Designing a minibinder against PuuR

The target is the DNA-binding transcriptional repressor PuuR, from Eubacteriales.

Target sequence: MDNILNTITAYREERKWSLYDLATHAELKTSTISTWYNNNAIPTIPSLVKICDAFQITLSEFFAKAEGSESVPVALTPQQMQIIEKWSILRPDQQEAVLNLLNTIP

Starting binder sequence: SSNLTEREEEMAYQTVQFILDNEPELAGKSDAELEAVAKEEYAALKEENPALFRNVSEDDFVELFIEEVRRRRQ

The predicted pose of the binder on its target:
């Protein structure tokens, strides 16, 4: 939790982006991003993909930085780590199909 | 409304406040335009965190949104 949001903040501040700038680059609403911080919520995987695309980094690079943080870590299960690893080898069309499926879940 | 706990109502209200603070041009829009904006915001928020908005309906959110704009006009 804190590692994820702190890592987003670190990359955002490195680029000197406001939350609005990040929202624009990631094609997310600023309110969505604000809700993560105000409620200690973890971004969804589709949203995190958009964040990483905005930063021009991979999910693997993002989580490598998050793992090195001294803040309270978000413990990913082995299944969650496997999903992240599989994501990195998917073609763009496969990634889109996965996101479309996830976005249909209530 | 009777569907909202005090915490859920506060969270929804704070979210509305954040949106309006960051988009001051909304203060001059009609109720119909505000309804459209509020529905779009709600859909995105609900998609991102369904559990957080489980008991906050679209109608509740729209009402809070328009009521807050009206309050700010006074």
């Amino acid at each position: 939790m804190d590692n994820i949001l702190n890592t987003i903040t670190a990359y955002r501040e490195e680029r000197k982006w406001s939350l609005y700038d990040l929202a624009t680059h990631a094609e997310l609403k600023t309110s969505t991003i604000s809700t993560w911080y105000n409620n200690n919520a973890i971004p969804t995987i589709p949203s995190l993909v958009k964040i990483c695309d905005a930063f021009q980094i991979t999910l693997s690079e993002f989580f490598a930085k998050a793992e090195g943080s001294e803040s309270v870590p978000v413990a990913l299960t082995p299944q969650q780590m496997q999903i992240i690893e599989k994501w990195s080898i998917l073609r763009p069309d496969q990634q889109e199909a996965v996101l479309n499926l996830l976005n249909t879940i209530p | 409304s009777s569907n909202l706990t005090e915490r859920e109502e506060e969270m929804a209200y704070q979210t509305v406040q954040f949106i309006l603070d960051n988009e001051p041009e909304l203060a001059g829009k009609s109720d119909a335009e505000l309804e459209a904006v509020a529905k779009e915001e709600y859909a995105a928020l609900k998609e991102e965190n369904p559990a957080l908005f489980r008991n906050v309906s679209e109608d509740d959110f729209v009402e809070l949104f328009i009521e807050e704009v009206r309050r700010r006009r006074q």

Every structure and every verdict on binding in this document comes from computation, with no experimental measurement behind it.

Round 1. With p.Glu41Asp/p.Glu48Asp in the binder, the modelled complex seems far more loosely bound than with the starting design, which remains the baseline. In that design, both glutamates lie on helix 3. Glu41 rests against target Lys29 and hydrogen-bonds to target Ser31, while Glu48 fits against target Thr32, Trp36 and Thr44 and hydrogen-bonds to Trp36, Ser47 and both the side chain and backbone of Thr44. The variant cannot be placed on the target with confidence. Aspartate keeps the charge but is one methylene shorter, so lost reach is a plausible cause, although this round cannot say at which position.

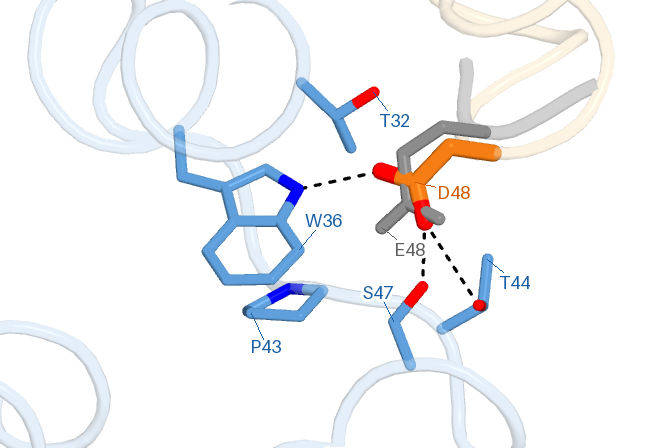
Close-up of p.Glu48Asp, with the old side chain in gray, the new one in orange, and target Thr32, Trp36, Pro43, Thr44 and Ser47 in blue. Only one of the repeated predictions is pictured each time, with dashes for its possible hydrogen bonds; only those that persist from model to model count as bonds in the text.

Round 2. The interface with the target after p.Thr15Ser/p.Ser30Thr is predicted to be much less stable, and both mutations are dropped. In the baseline, neither binder Thr15, on helix 1, nor binder Ser30, in a loop, keeps up a contact with the target, and the variant has no reliable bound arrangement. The contacts do not explain this loss. An effect on the binder's own packing is possible, since each mutation removes or adds a methyl group close to the backbone.

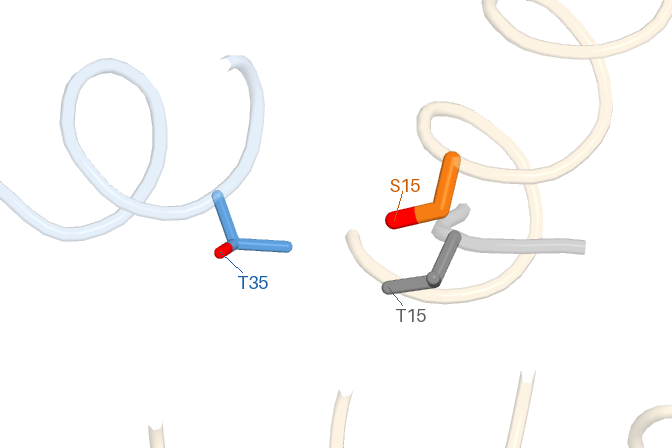
Close-up of p.Thr15Ser with target Thr35.

Round 3. Assuming the binder acquires p.Ala44Val, the complex is expected to be far less stable, so the baseline stands. Binder Ala44, on helix 3, lies against target Lys29, and with valine there the model finds no convincing way to seat the binder. Valine is bulkier, branches at its beta carbon and favors helices less than alanine does. It may crowd a spot where the two proteins need to approach closely.

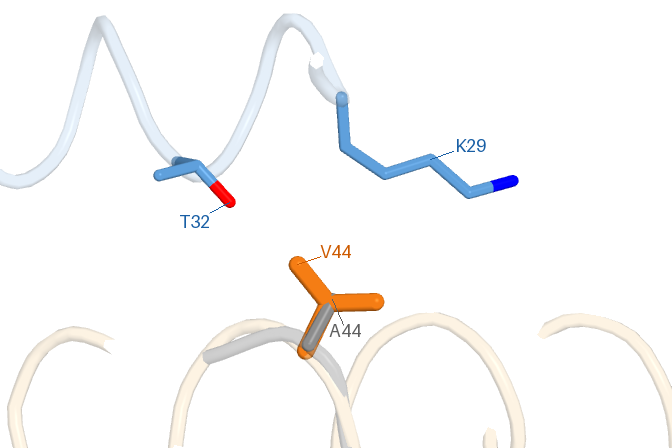
Close-up of p.Ala44Val with target Lys29 and Thr32.

Round 4. By the model's reckoning, the p.Ile19Val/p.Glu48Gln variant is a much weaker binder than the baseline, and it is set aside. Binder Ile19, on helix 1, originally touches target Ser31, and Glu48 bonds to target Trp36, Thr44 and Ser47. The variant's placement is too uncertain for new contacts to be read. Glutamine has about the reach of glutamate but loses the charge and trades an acceptor oxygen for a donor group, which may suit those partners poorly. The shorter valine could also contribute.

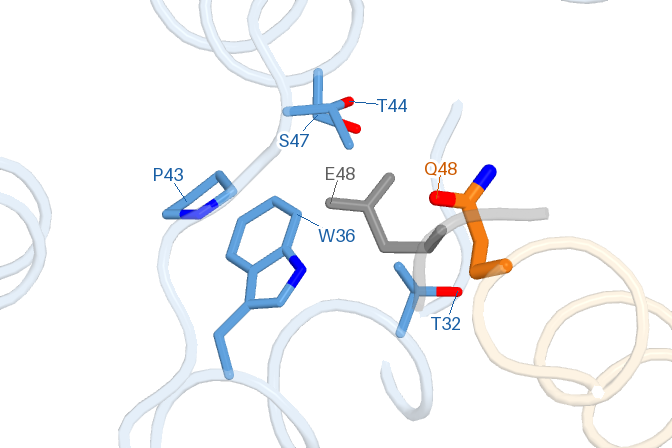
Close-up of p.Glu48Gln with target Thr32, Trp36, Pro43, Thr44 and Ser47.

Round 5. With p.Ala44Ser/p.Glu48Thr, the predicted complex seems far more loosely bound, and neither mutation is kept. No dependable binding mode emerges. Serine adds a hydroxyl where binder Ala44 meets target Lys29, and threonine, short and neutral, is unlikely to span the distance that Glu48 covers to target Trp36, Thr44 and Ser47. Either change could be responsible.

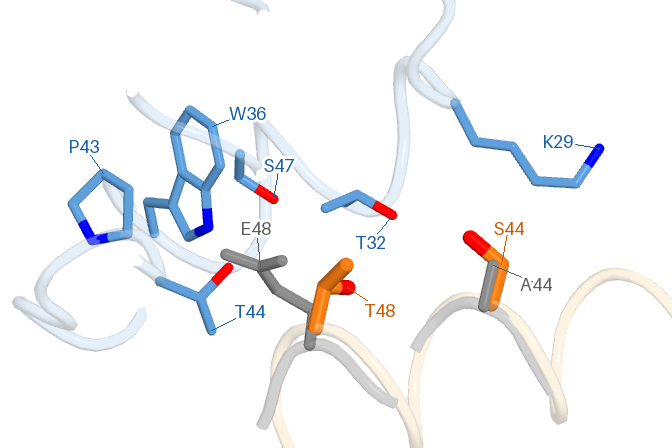
Close-up of p.Ala44Ser/p.Glu48Thr, laid onto the baseline's pose, with target Lys29, Thr32, Trp36, Pro43, Thr44 and Ser47.

Round 6. After p.Glu41Lys, the computed interface is far less stable, and the baseline is unchanged. Binder Glu41 sits against target Lys29 and hydrogen-bonds to target Ser31, whereas the lysine variant has no well-defined position on the target. The likely trouble is that the mutation puts a positive charge beside that of Lys29 and removes a side-chain acceptor for Ser31.

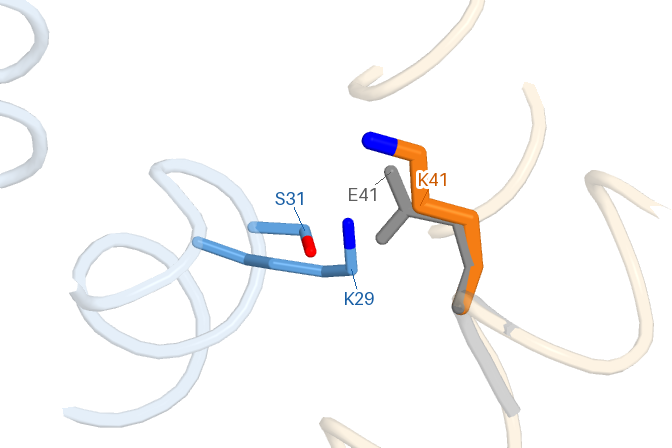
Close-up of p.Glu41Lys, superimposed on the baseline's pose, with target Lys29 and Ser31.

Round 7. If the binder acquires p.Asn49Gln, the complex is predicted to be about as stable as before, and the mutation is not adopted. Binder Asn49, in the loop after helix 3, only grazes target Ala41. The longer glutamine brushes target Thr35, Trp36, Ala41 and Ile42 without settling firmly against any of them. Such glancing contacts apparently add little.

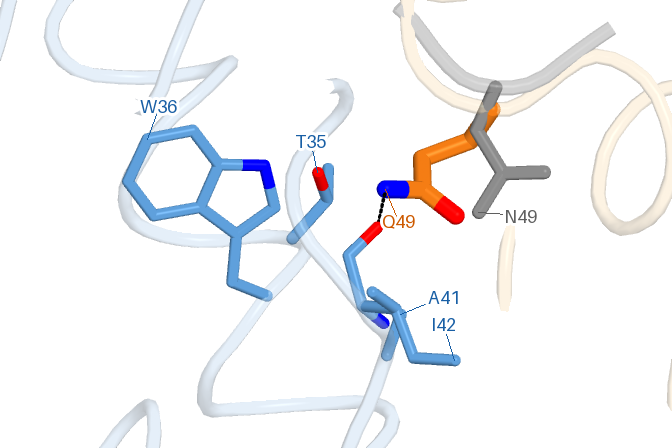
Close-up of p.Asn49Gln with target Thr35, Trp36, Ala41 and Ile42.

Round 8. The model rates p.Glu41Asp alone as about as good a binder as the baseline, which keeps Glu41. Aspartate forms a salt bridge with target Lys29 in place of the earlier packing, and it lies against target Ser31, keeping a hydrogen bond there and adding one through the backbone. The binder also shifts: Phe18 trades target Ser31 for Leu19, Glu23 meets target Tyr20 and hydrogen-bonds to target Thr30, and Glu40 stops leaning on target Lys29. Gains and losses seem to cancel. A shorter acid is thus tolerated here, which points to p.Glu48Asp, alone or in combination, as the problem in round 1.

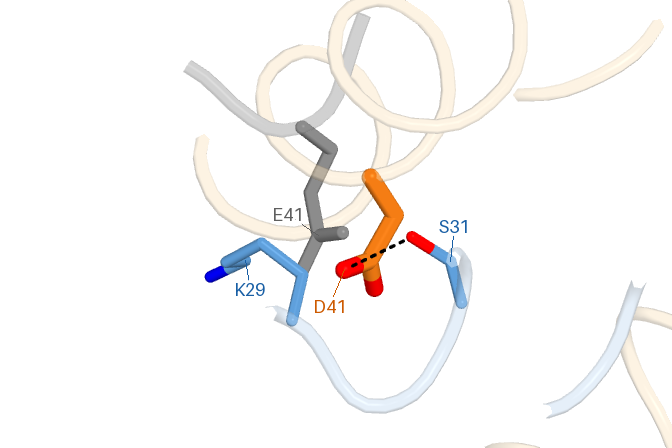
Close-up of p.Glu41Asp with target Lys29 and Ser31.

Round 9. With p.Ala27Val/p.Glu48Asp, the complex is modelled as much more loosely bound, and the pair is discarded. Binder Ala27, on helix 2, has no lasting contact with the target, while Glu48 is held among target Thr32, Trp36, Thr44 and Ser47. The variant yields no trustworthy bound structure. The shortened acid is the likelier cause, though valine could also disturb helix 2.

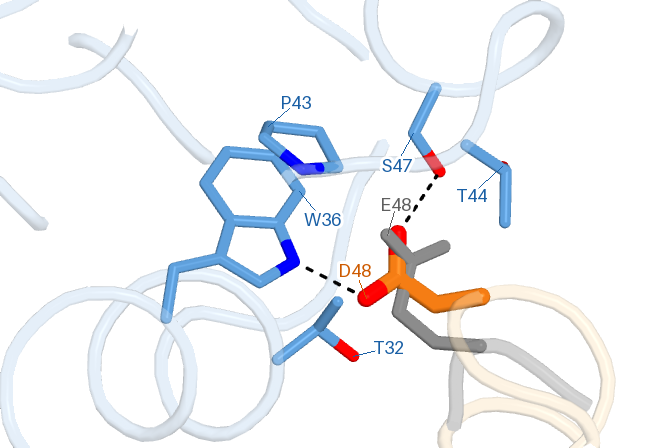
Close-up of p.Glu48Asp with target Thr32, Trp36, Pro43, Thr44 and Ser47.

Round 10. The interface after p.Phe18Asn/p.Glu48Asp is predicted to be far less stable, so the baseline holds. Binder Phe18, on helix 1, covers target Thr30, Ser31 and Ser34, and a small polar asparagine offers little of the ring's packing surface. The model cannot settle on where this variant sits. Contacts from helix 1 and helix 3 may both suffer, but their shares cannot be separated.

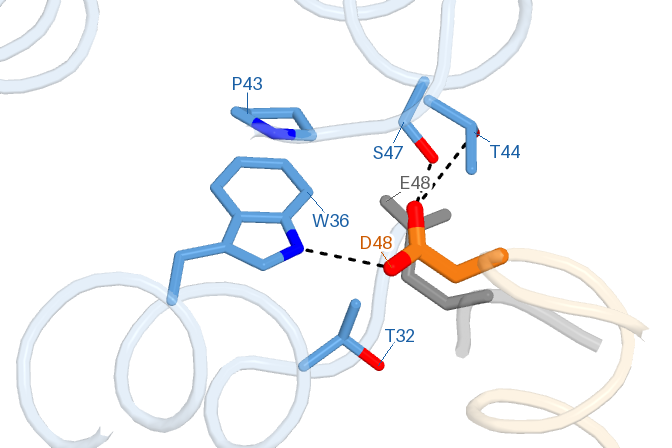
Close-up of p.Glu48Asp beside target Thr32, Trp36, Pro43, Thr44 and Ser47.

Round 11. Should the binder acquire p.Ile19Leu/p.Glu48Tyr, the complex is expected to be much less stable, and neither mutation goes forward. The bound arrangement is again unresolved. Leucine moves the branch point of the side chain that touches target Ser31. Tyrosine has ample length, but its bulky neutral ring probably cannot reproduce the carboxylate's bonds to target Trp36, Thr44 and Ser47. Neither effect is isolated here.

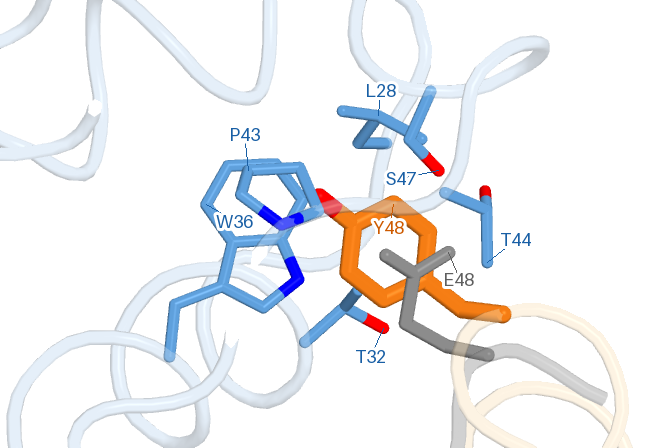
Close-up of p.Glu48Tyr, laid onto the baseline's pose, with target Leu28, Thr32, Trp36, Pro43, Thr44 and Ser47.

Round 12. By the model's reckoning, the p.Leu45Val variant is a far stronger binder, and it becomes the baseline. On helix 3, binder Leu45 touches only target Ser31, whereas Val45 fits against both Ser31 and Thr35. Elsewhere, binder Phe18 leaves target Ser31 and gains Leu19, binder Glu23 gains contact with target Tyr20 and a hydrogen bond to Thr30, and binder Leu52 loses target Asn39. The compact valine may let the binder nestle better against these small residues of the target helix. The same Phe18 and Glu23 changes appear in round 8 without a net gain, which suggests that the local fit of valine matters.

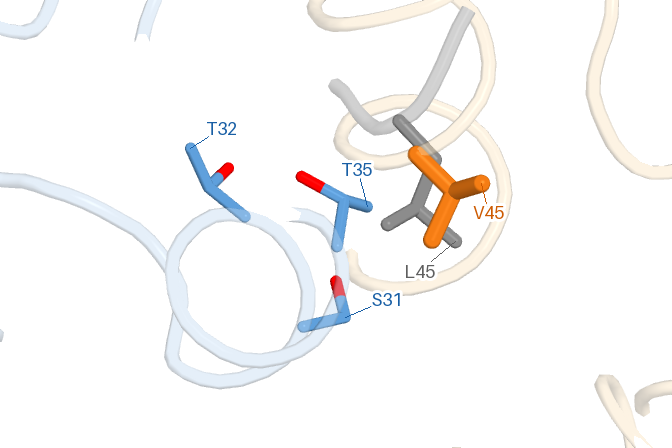
Close-up of p.Leu45Val with target Ser31, Thr32 and Thr35.

Round 13. With p.Glu48Asp alone on the new baseline, the modelled complex seems far more loosely bound, and Glu48 stays. Asp48 still touches target Thr32 and hydrogen-bonds to target Trp36 and Ser47. However, it no longer presses against Trp36 or Thr44, and its bonds to the side chain and backbone of Thr44 are gone. Binder Glu40 also loses its packing against target Lys29. Because the charge is unchanged, this single mutation argues that the full length of glutamate is needed, particularly to reach Thr44.

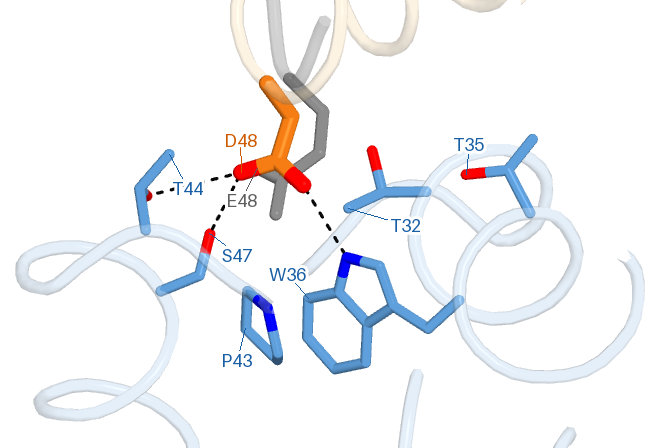
Close-up of p.Glu48Asp with target Thr32, Thr35, Trp36, Pro43, Thr44 and Ser47.

Round 14. The interface after p.Met11Ile/p.Glu48Asp is computed to be much less stable, and the variant is dropped. On helix 1, binder Ile11 rests against target Asn39, which Met11 only skims, and binder Gln14 and Asn22 gain contacts with target Asn38 and Tyr20, respectively. Yet Asp48 again loses target Thr44 and its close fit against Trp36, and binder Glu40 again loses its packing with target Lys29. The added helix 1 contacts apparently cannot make up for the shortened acid.

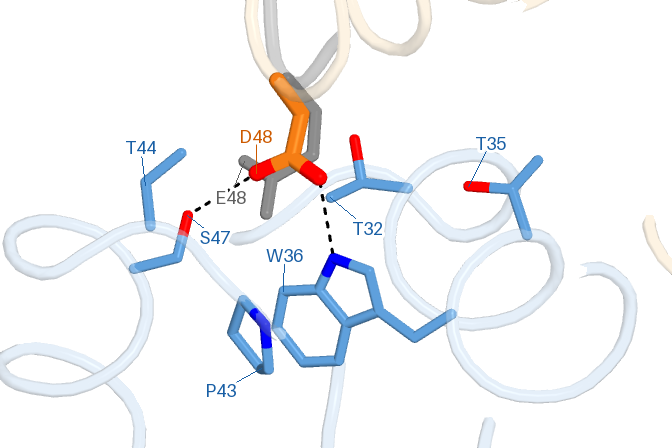
Close-up of p.Glu48Asp beside target Thr32, Thr35, Trp36, Pro43, Thr44 and Ser47.

Round 15. Assuming the binder acquires p.Asn22Ile, the complex is predicted to be about as stable as before, so the baseline keeps Asn22. This helix 1 residue touches target Leu19, and isoleucine extends the contact to target Tyr20 and Thr30. A nonpolar side chain is a reasonable match for leucine and tyrosine, but binder Phe18 loses its own contact with Leu19. The mutation may simply redistribute packing over this patch.

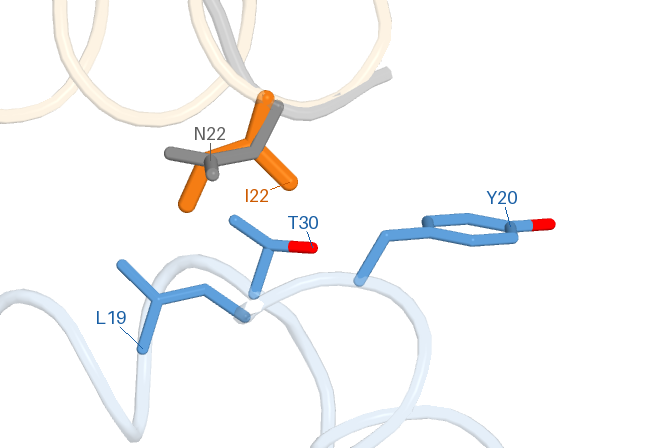
Close-up of p.Asn22Ile with target Leu19, Tyr20 and Thr30.

Round 16. The model judges p.Glu41Asp/p.Glu48Val a far weaker binder than the baseline, and both glutamates are retained. In the baseline, binder Glu41 lies against target Lys29 and Ser31, with side-chain and backbone hydrogen bonds to Ser31. The variant has no credible docking position. A valine side chain cannot make any of the hydrogen bonds that Glu48 forms with target Trp36, Thr44 and Ser47, which makes it the main suspect, although the tolerance for Asp41 in round 8 predates Val45.

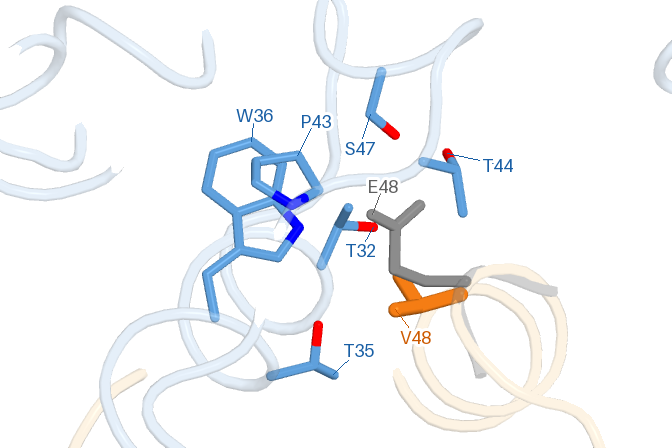
Close-up of p.Glu48Val, superimposed on the baseline's pose, with target Thr32, Thr35, Trp36, Pro43, Thr44 and Ser47.

Round 17. With p.Met11Ile/p.Gln14Asn, the predicted complex seems more tightly bound, and both mutations enter the baseline. On helix 1, binder Gln14 only brushes target Asn38, whereas Asn14 makes a backbone hydrogen bond with it. Binder Ile11, like Met11, hardly reaches target Asn39, but binder Leu52 regains its contact with that residue. The shorter amide may let this part of the binder sit more snugly against the end of the target helix. Neither mutation is tested alone, so the gain belongs to the pair.

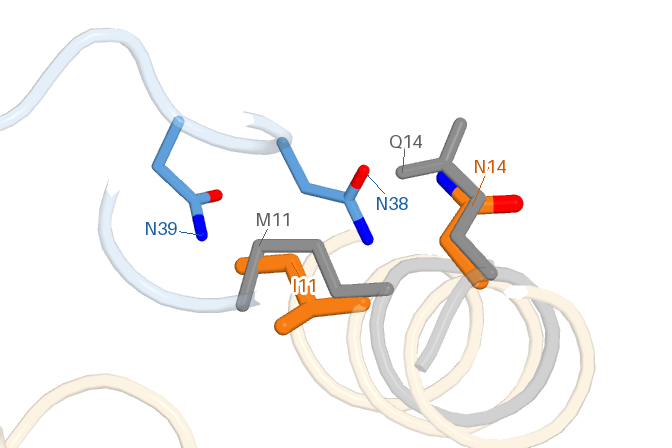
Close-up of p.Met11Ile/p.Gln14Asn with target Asn38 and Asn39.

The best design overall carries p.Met11Ile/p.Gln14Asn/p.Leu45Val. It is predicted to bind far better than the starting design, and its interface is modelled with confidence.

Final binder sequence: SSNLTEREEEIAYNTVQFILDNEPELAGKSDAELEAVAKEEYAAVKEENPALFRNVSEDDFVELFIEEVRRRRQ

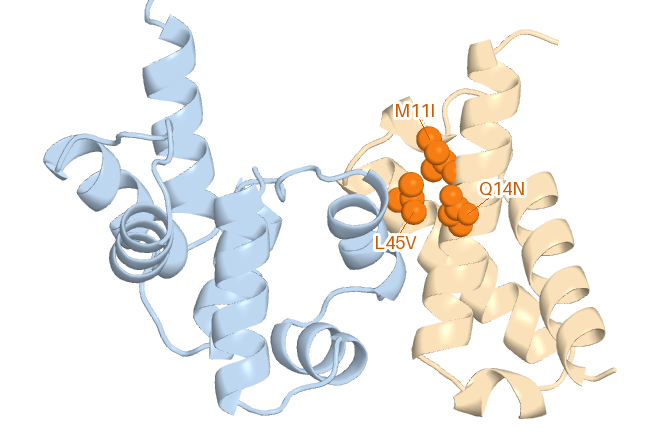
The whole final complex, with the target in pale blue, the binder in pale orange, and the side chains changed by p.Met11Ile/p.Gln14Asn/p.Leu45Val as orange spheres.

The predictions favor a binder whose helix 3 combines well-placed acids with compact nonpolar side chains. The clearest preference is for glutamate at position 48, long enough to hydrogen-bond with target Thr44 as well as Trp36 and Ser47. Binder Glu40 forms a salt bridge with target Lys29, and position 41 favors an acid facing target Lys29 and Ser31, with aspartate tolerated in the starting design. Alanine suits position 44, beside target Lys29, and valine at position 45, against target Ser31 and Thr35, gives the largest predicted gain.

On helix 1, the favored design spreads the aromatic Phe18 over target Leu19, Thr30, Ile33 and Ser34, sets Thr15 and Ile19 against target Ser31, and pairs Ile11 with Asn14 near target Asn38 and Asn39. From the binder's loops, Glu23 reaches target Tyr20 and Thr30, and Leu52 reaches target Thr35 and Asn39.

The predictions argue against aspartate at binder position 48, lysine at 41 and valine at 44. Every other replacement of Glu48 also fares badly, as do the changes at Thr15, Phe18 and Ile19, though all of these are seen only alongside a second mutation. Touching more of the target, as binder Ile22 and Gln49 do, brings no predicted benefit by itself.